The target is a response regulator from Bacteroidota: MNENNFPNILIAEDVESNFLYLKAVLSKLNATVFWAKNGLEAVAICNPENAIDLVLMDLQMPEMNGYEATLALKKKYPELPIIAQTAFAMSDDREKAMDVGCDDYLAKPIKSKDLLFVVGKFIKF

The starting binder is a nanobody, numbered sequentially along its chain: DVQLQESGGGLVQAGGSLRLSCAASGSFSIFRLRGWWRQAPGKEREFVARIVNKEHPALADSVKGRFTISIDSAENTLALQMNRLKPEDTAVYYCFARRRKEYWGQGTQVTVSS

Structure prediction before any mutation:
């Protein structure tokens, strides 16, 4: 039998209170949660040792923003599911997320029910 | 350990179709992520398609609209339906699965003649 089926989820989010909220919701999935505070950290944390199963990417992080990080990750790991966190009611952000290869999106403010539903598409057996 | 085996490759004329299959020696259902990569002569291996939890596919732009990835009715096989094949689709196609580490098949040759 498999040793461990708990998902490894990376949250790329520069605001700690937002990260802590998302982590608390995802704890219901027994997820091991990794935190990247910017796009460079997100790319670095997605390595074979951490075996990341899914990324929640805030596309509007400062520095190396989430769009740039998504492009880099999809180039290196085209199979990796990436879910965008986008501003509510901004169709340009949704279109840009799909253009850079995001597999789905969540509009802010992110409700716990929507988070669990969208994430569940990629980690539920 | 788990072994992956591809089948369904061969020679086909441009515009034709092929269906590739991949089976695992153990239970394929233990894998959350399953997919296909390909390698043409003299090129680096490139992503073709993957599927997560049987229902969430992603395909490379070069094959979107022509290829479909699925889990067959037996639940132990991964399939790649390849339609409207072009000579540039000629490659060795590799089955791929991931659960903590990566598993690869030996590859099956697909040749598309003009």
């Amino acid at each position: 039998m498999n040793e461990n089926n708990f998902p490894n989820i990376l949250i790329a989010e520069d605001v700690e209170s937002n990260f802590l909220y998302l982590k608390a919701v995802l704890s219901k999935l027994n997820a091991t949660v990794f935190w990247a505070k910017n796009g460079l950290e997100a790319v670095a944390i997605c390595n074979p040792e951490n075996a990341i199963d899914l990324v929640l990417m805030d596309l509007q992080m400062p520095e190396m923003n989430g769009y740039e990080a998504t492009l880099a990750l999809k180039k290196k790991y085209p199979e990796l599911p990436i879910i965008a966190q986008t501003a509510f009611a901004m169709s340009d952000d949704r279109e840009k997320a799909m253009d850079v290869g995001c597999d789905d999106y969540l509009a802010k403010p992110i409700k716990s029910k929507d988070l669990l539903f969208v994430v569940g598409k990629f980690i539920k057996f | 350990d788990v072994q992956l085996q591809e089948s369904g490759g061969g020679l086909v004329q441009a515009g034709g179709s092929l269906r590739l299959s991949c089976a695992a020696s153990g239970s394929f259902s233990i894998f959350r992520l399953r997919g296909w990569w390909r390698q043409a002569p003299g090129k680096e291996r490139e992503f073709v398609a993957r599927i997560v939890n049987k229902e969430h596919p992603a395909l490379a732009d070069s094959v979107k609209g022509r290829f479909t990835i699925s889990i067959d009715s037996a639940e132990n096989t991964l399939a790649l339906q390849m339609n409207r094949l072009k000579p540039e689709d000629t490659a060795v196609y590799y089955c791929f699965a991931r659960r903590r580490k990566e598993y690869w098949g030996q590859g099956t040759q697909v040749t598309v003649s003009s």

All structures and effects described here come from computational prediction, not measurement, and real binding may differ.

In round 1, the binder bearing R32H in CDR1 and N53W and H56Y in CDR2 is predicted to engage the target more tightly than the starting design does. H32 trades a salt bridge with target D53 for packing against it, and hydrogen-bonds to the backbone of target K124. W53 replaces asparagine's hydrogen bonds with a broad ring against target I123 and K124, while Y56 rests on target K121. No single mutation can be credited, and the triple mutant becomes the reference, on which further mutations are built.

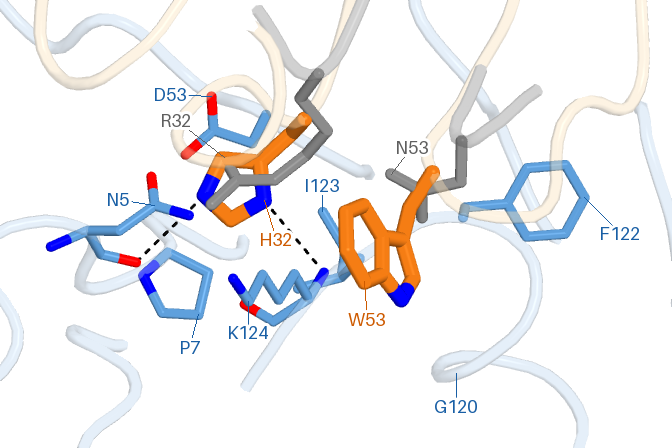
R32H and N53W beside target P7, D53, I123 and K124, with old side chains gray, new ones orange and target residues blue. The close-ups each come from a single predicted structure, whose polar contacts are dashed; only those that persist from model to model count as bonds in the text.

After V52S in round 2, the binder is expected to show a large gain in affinity over the reference. This CDR2 serine keeps valine's contact with target F122 and adds a hydrogen bond to the backbone of target K121, so a small polar group seems to suit the spot. V52S joins the reference.

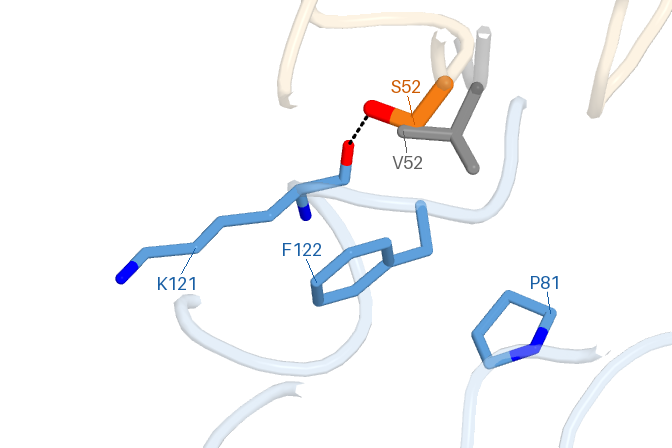
V52S with target P81, K121 and F122.

In round 3, it would seem that A58K in CDR2 leaves predicted affinity about where it was. Alanine only grazes target D103. Lysine reaches the backbone of target G101 but approaches the positive target K74, so repulsion may cancel the new hydrogen bond. The reference stands.

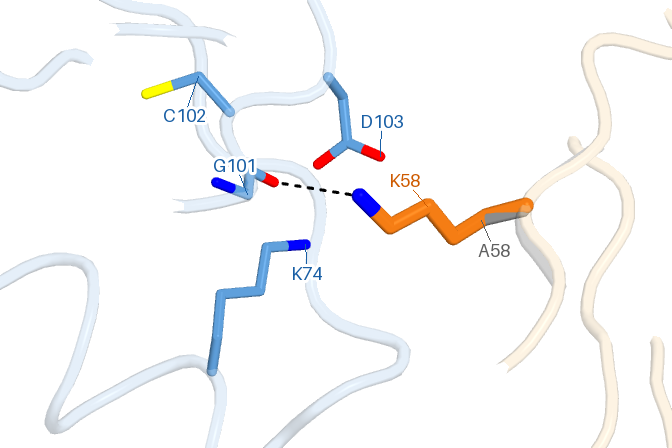
A58K with target K74, G101, C102 and D103.

The round 4 binder, bearing L33M, E55G and A58K, is modelled as engaging the target about as tightly as the reference does. In CDR1, M33 keeps target P81 and exchanges target E79 for F122. K58 now adds a salt bridge with target D103, and binder position 55 makes no lasting contact either way. None is retained.

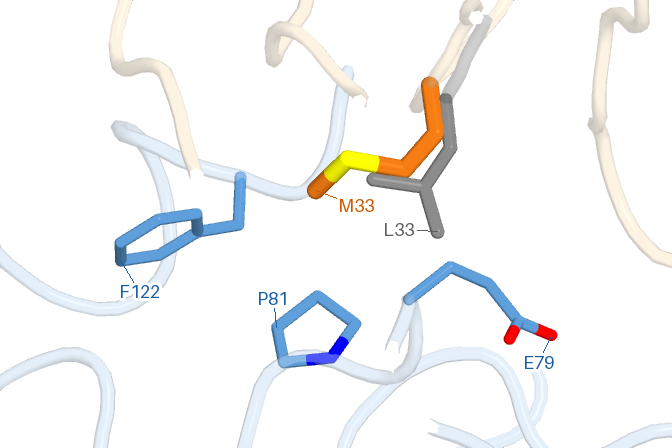
L33M with target E79, P81 and F122.

After E55G alone in round 5, the binder shows a large predicted loss in affinity. Neither residue at this CDR2 position holds the target, yet the pose shifts, and binder R98 loses its salt bridge with target D53. Glycine may loosen the loop. The accompanying mutations in round 4 apparently offset this cost, though the contacts do not establish how.

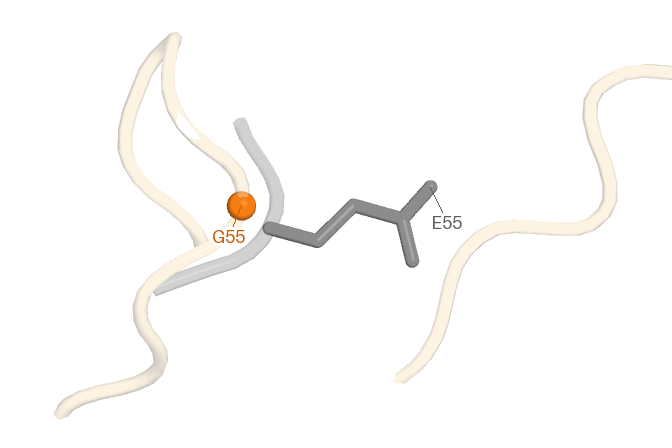
E55G, with the old binder laid onto the new pose and no target residue near enough to draw.

In round 6, K54R would seem to leave predicted affinity far lower. The reference's CDR2 lysine lies against target K121, whereas the arginine variant cannot be placed reliably on the target. Charge is conserved, so the bulkier head group is a possible cause.

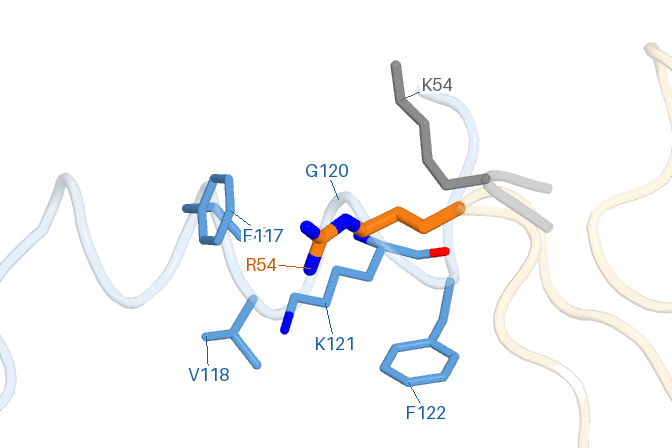
K54R laid onto the earlier pose, near target F117, G120, K121 and F122.

The round 7 binder, bearing L33M, K54R and A58K, is predicted to engage the target far less tightly than the reference does. R54 touches target K121 and hydrogen-bonds to the backbone of target G120, while M33 and K58 repeat their round 4 contacts. These contacts do not explain the drop, but round 6 points to K54R.

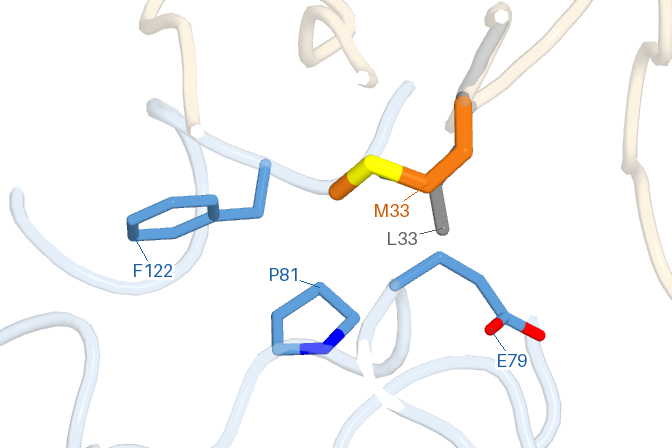
L33M alongside target E79, P81 and F122.

After W53Q in round 8, the binder is expected to lose much of its affinity. Tryptophan spans target F122, I123 and K124, and glutamine reaches only the last of these. The large aromatic surface appears to matter along this stretch.

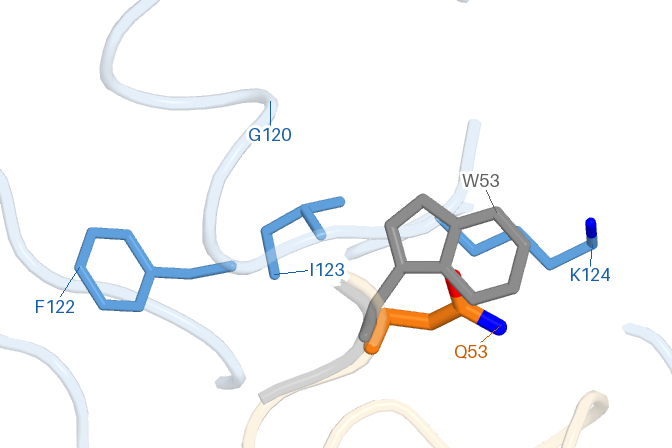
W53Q with target G120, F122, I123 and K124.

In round 9, it would seem that F96I in CDR3 leaves computed affinity lower. The phenyl ring lies against target E79, which the shorter, branched isoleucine no longer steadily reaches. Binder W37 also leaves target P78, and binder L33 leaves target P81, suggesting that the ring supports the surrounding packing.

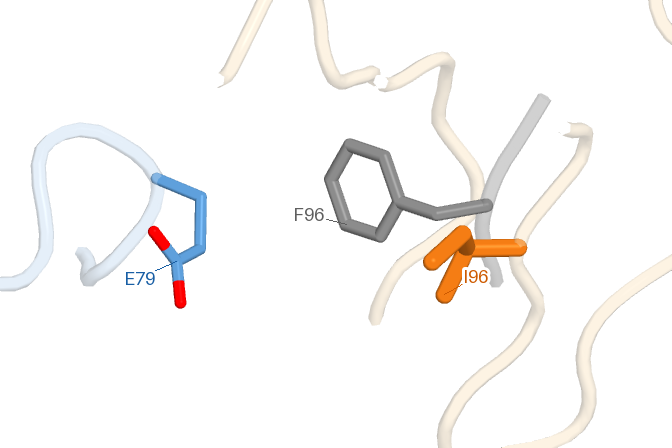
F96I with target E79.

The round 10 binder, bearing R100I in CDR3, is predicted to hold the target far less tightly than the reference does. Arginine hydrogen-bonds to the backbone of target E3 and leans on target N8. Isoleucine's side chain offers this polar segment neither that reach nor a donor, which may be why no dependable pose emerges.

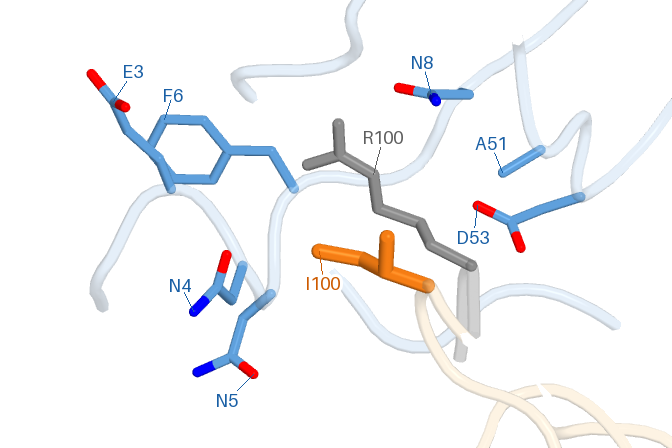
R100I laid onto the earlier pose, near target E3, N4, N8 and D53.

After I30L, S52G and W53S in round 11, the binder shows a large modelled loss in affinity. L30 in CDR1 loses a faint contact with target K124, and G52 loses the hydrogen bond to target K121. S53 bonds to the target backbone from G120 to I123, but this apparently cannot make up for the combined losses, which include the tryptophan ring.

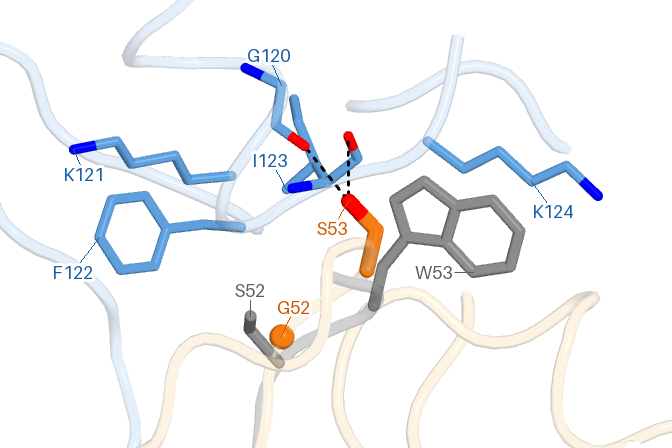
W53S and S52G with target G120 through K124.

In round 12, Y56S would seem to leave predicted affinity far lower. Tyrosine covers target K121, while serine touches target F122 instead. An aromatic face can lie along a lysine's hydrocarbon stem, and serine is probably too small to substitute.

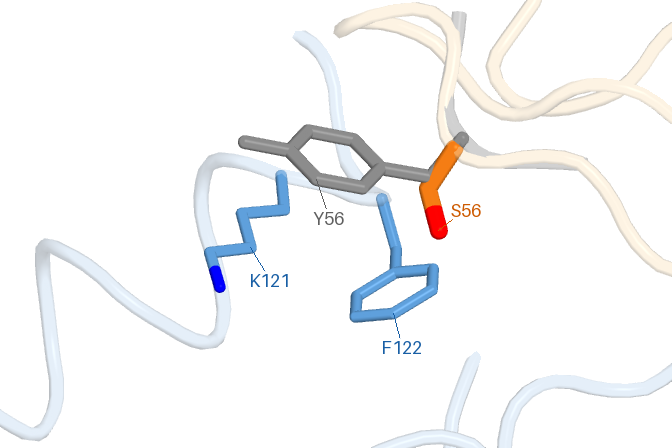
Y56S with target K121 and F122.

The round 13 binder, bearing R99T in CDR3, is expected to engage the target much less tightly than the reference does. Arginine rests against target N5, which threonine only brushes. Binder R98 and R100 also lose their bonds to target D53, so the damage may spread along the loop.

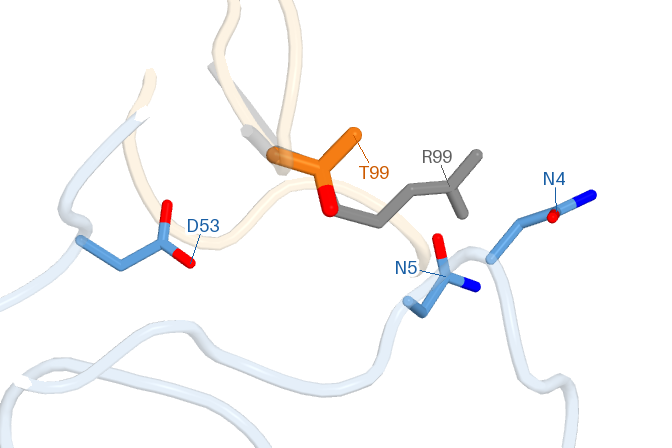
R99T with target N4, N5 and D53.

After S52G alone in round 14, the binder shows a steep predicted loss in affinity. Glycine scarcely meets target K121 and F122 and has no hydroxyl to bond to the target backbone. With valine also inferior, the serine hydrogen bond is the likeliest explanation.

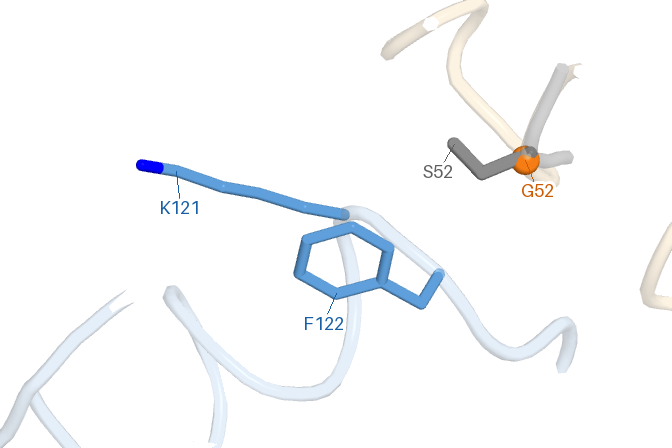
S52G with target K121 and F122.

In round 15, it would seem that H32F leaves computed affinity far lower. Phenylalanine still sits against target D53, I123 and K124, but cannot make histidine's hydrogen bond to the target K124 backbone. The salt bridge from binder R98 to target D53 also goes. This site appears to favor a ring with polar atoms.

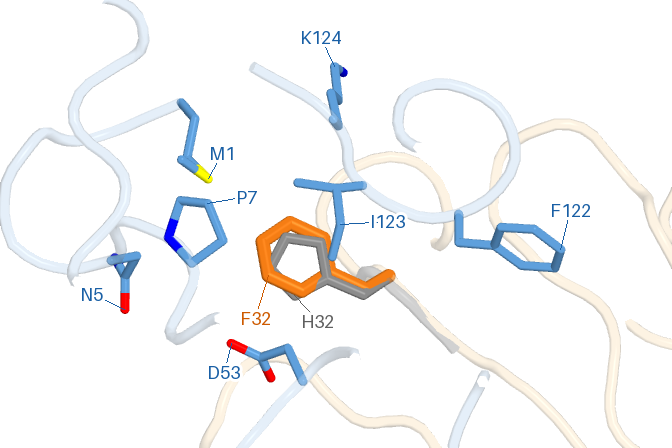
H32F with target P7, D53, I123 and K124.

The round 16 binder, bearing L33E, S52T and Y56F, is predicted to engage the target far less tightly than the reference does, and finds no convincing pose. L33E puts a negative charge where leucine meets target E79 and P81, so repulsion is plausible. Its effect cannot be separated from those of the two mutations beside target K121.

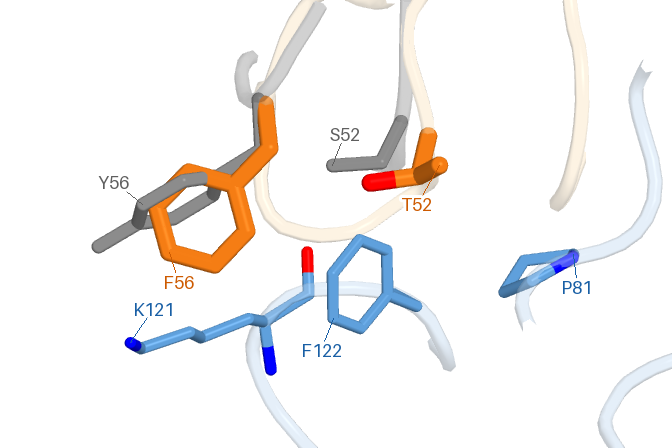
Y56F and S52T laid onto the earlier pose, near target P81, K121 and F122.

After R34M in round 17, the binder is expected to show a gain in affinity over the reference, unchanged since round 2. Neither side chain at this CDR1 position steadily touches the target. The backbone of binder S29 gains a hydrogen bond to target K124, while some packing on target E79 and N8 is lost. The contacts do not clearly explain the benefit, which is probably indirect. R34M joins the reference.

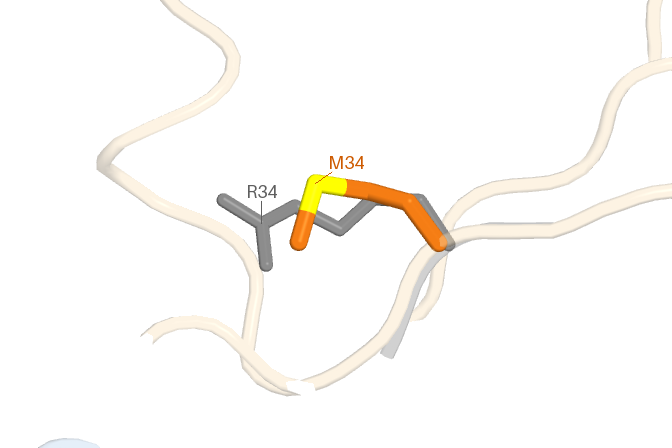
R34M, with no target residue near enough to draw.

In round 18, S29N, L33D and R99Q together would seem to leave predicted affinity far lower, with no reliable pose. In the reference, S29 bonds to target K124, L33 meets target P81 and R99 skims target N5. A carboxylate at binder position 33 is again suspect, but is not tested alone. The mutations are dropped.

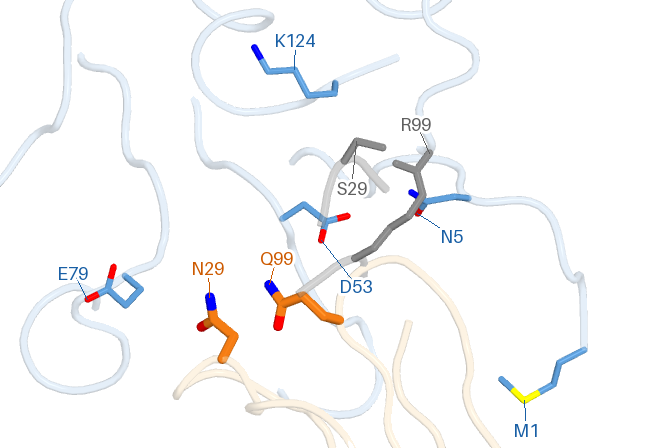
R99Q and S29N with target M1, N5, D53, E79 and K124.

The best design is that of round 17, which carries R32H, R34M, V52S, N53W and H56Y. Its interface is modelled with confidence, and it is predicted to bind far more strongly than the start.

Its sequence is: DVQLQESGGGLVQAGGSLRLSCAASGSFSIFHLMGWWRQAPGKEREFVARISWKEYPALADSVKGRFTISIDSAENTLALQMNRLKPEDTAVYYCFARRRKEYWGQGTQVTVSS

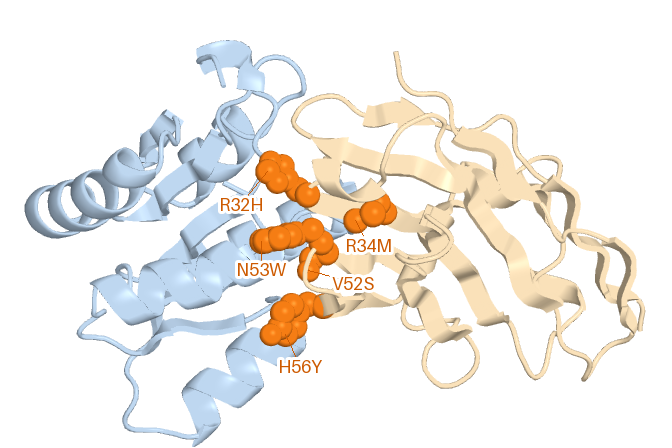
The final complex, with the target pale blue, the binder pale orange and side chains that differ from the start as orange spheres.

The predictions favor a binder that grips target G120 to K124 with both aromatic packing and hydrogen bonds to the backbone. On the binder, that means histidine at 32, serine at 52, large aromatics at 53 and 56, and lysine at 54. Around target P78, E79 and P81, they favor a hydrophobic binder residue at 33 and a ring at 96, next to contacts from binder W37, F47 and R50, which remain untested. Binder R98, also untested, pairs with target D53 and E79, while arginines at 99 and 100 suit the target's polar N-terminal segment. Away from the contacts, methionine is preferred to arginine at binder position 34.

The predictions argue against shrinking the binder's aromatics, removing the hydrogen-bonding groups at 32 and 52, shortening R99 or R100, and introducing K54R or a lone E55G. Acidic residues at binder position 33 also look unfavorable, although that evidence comes only from combined mutations.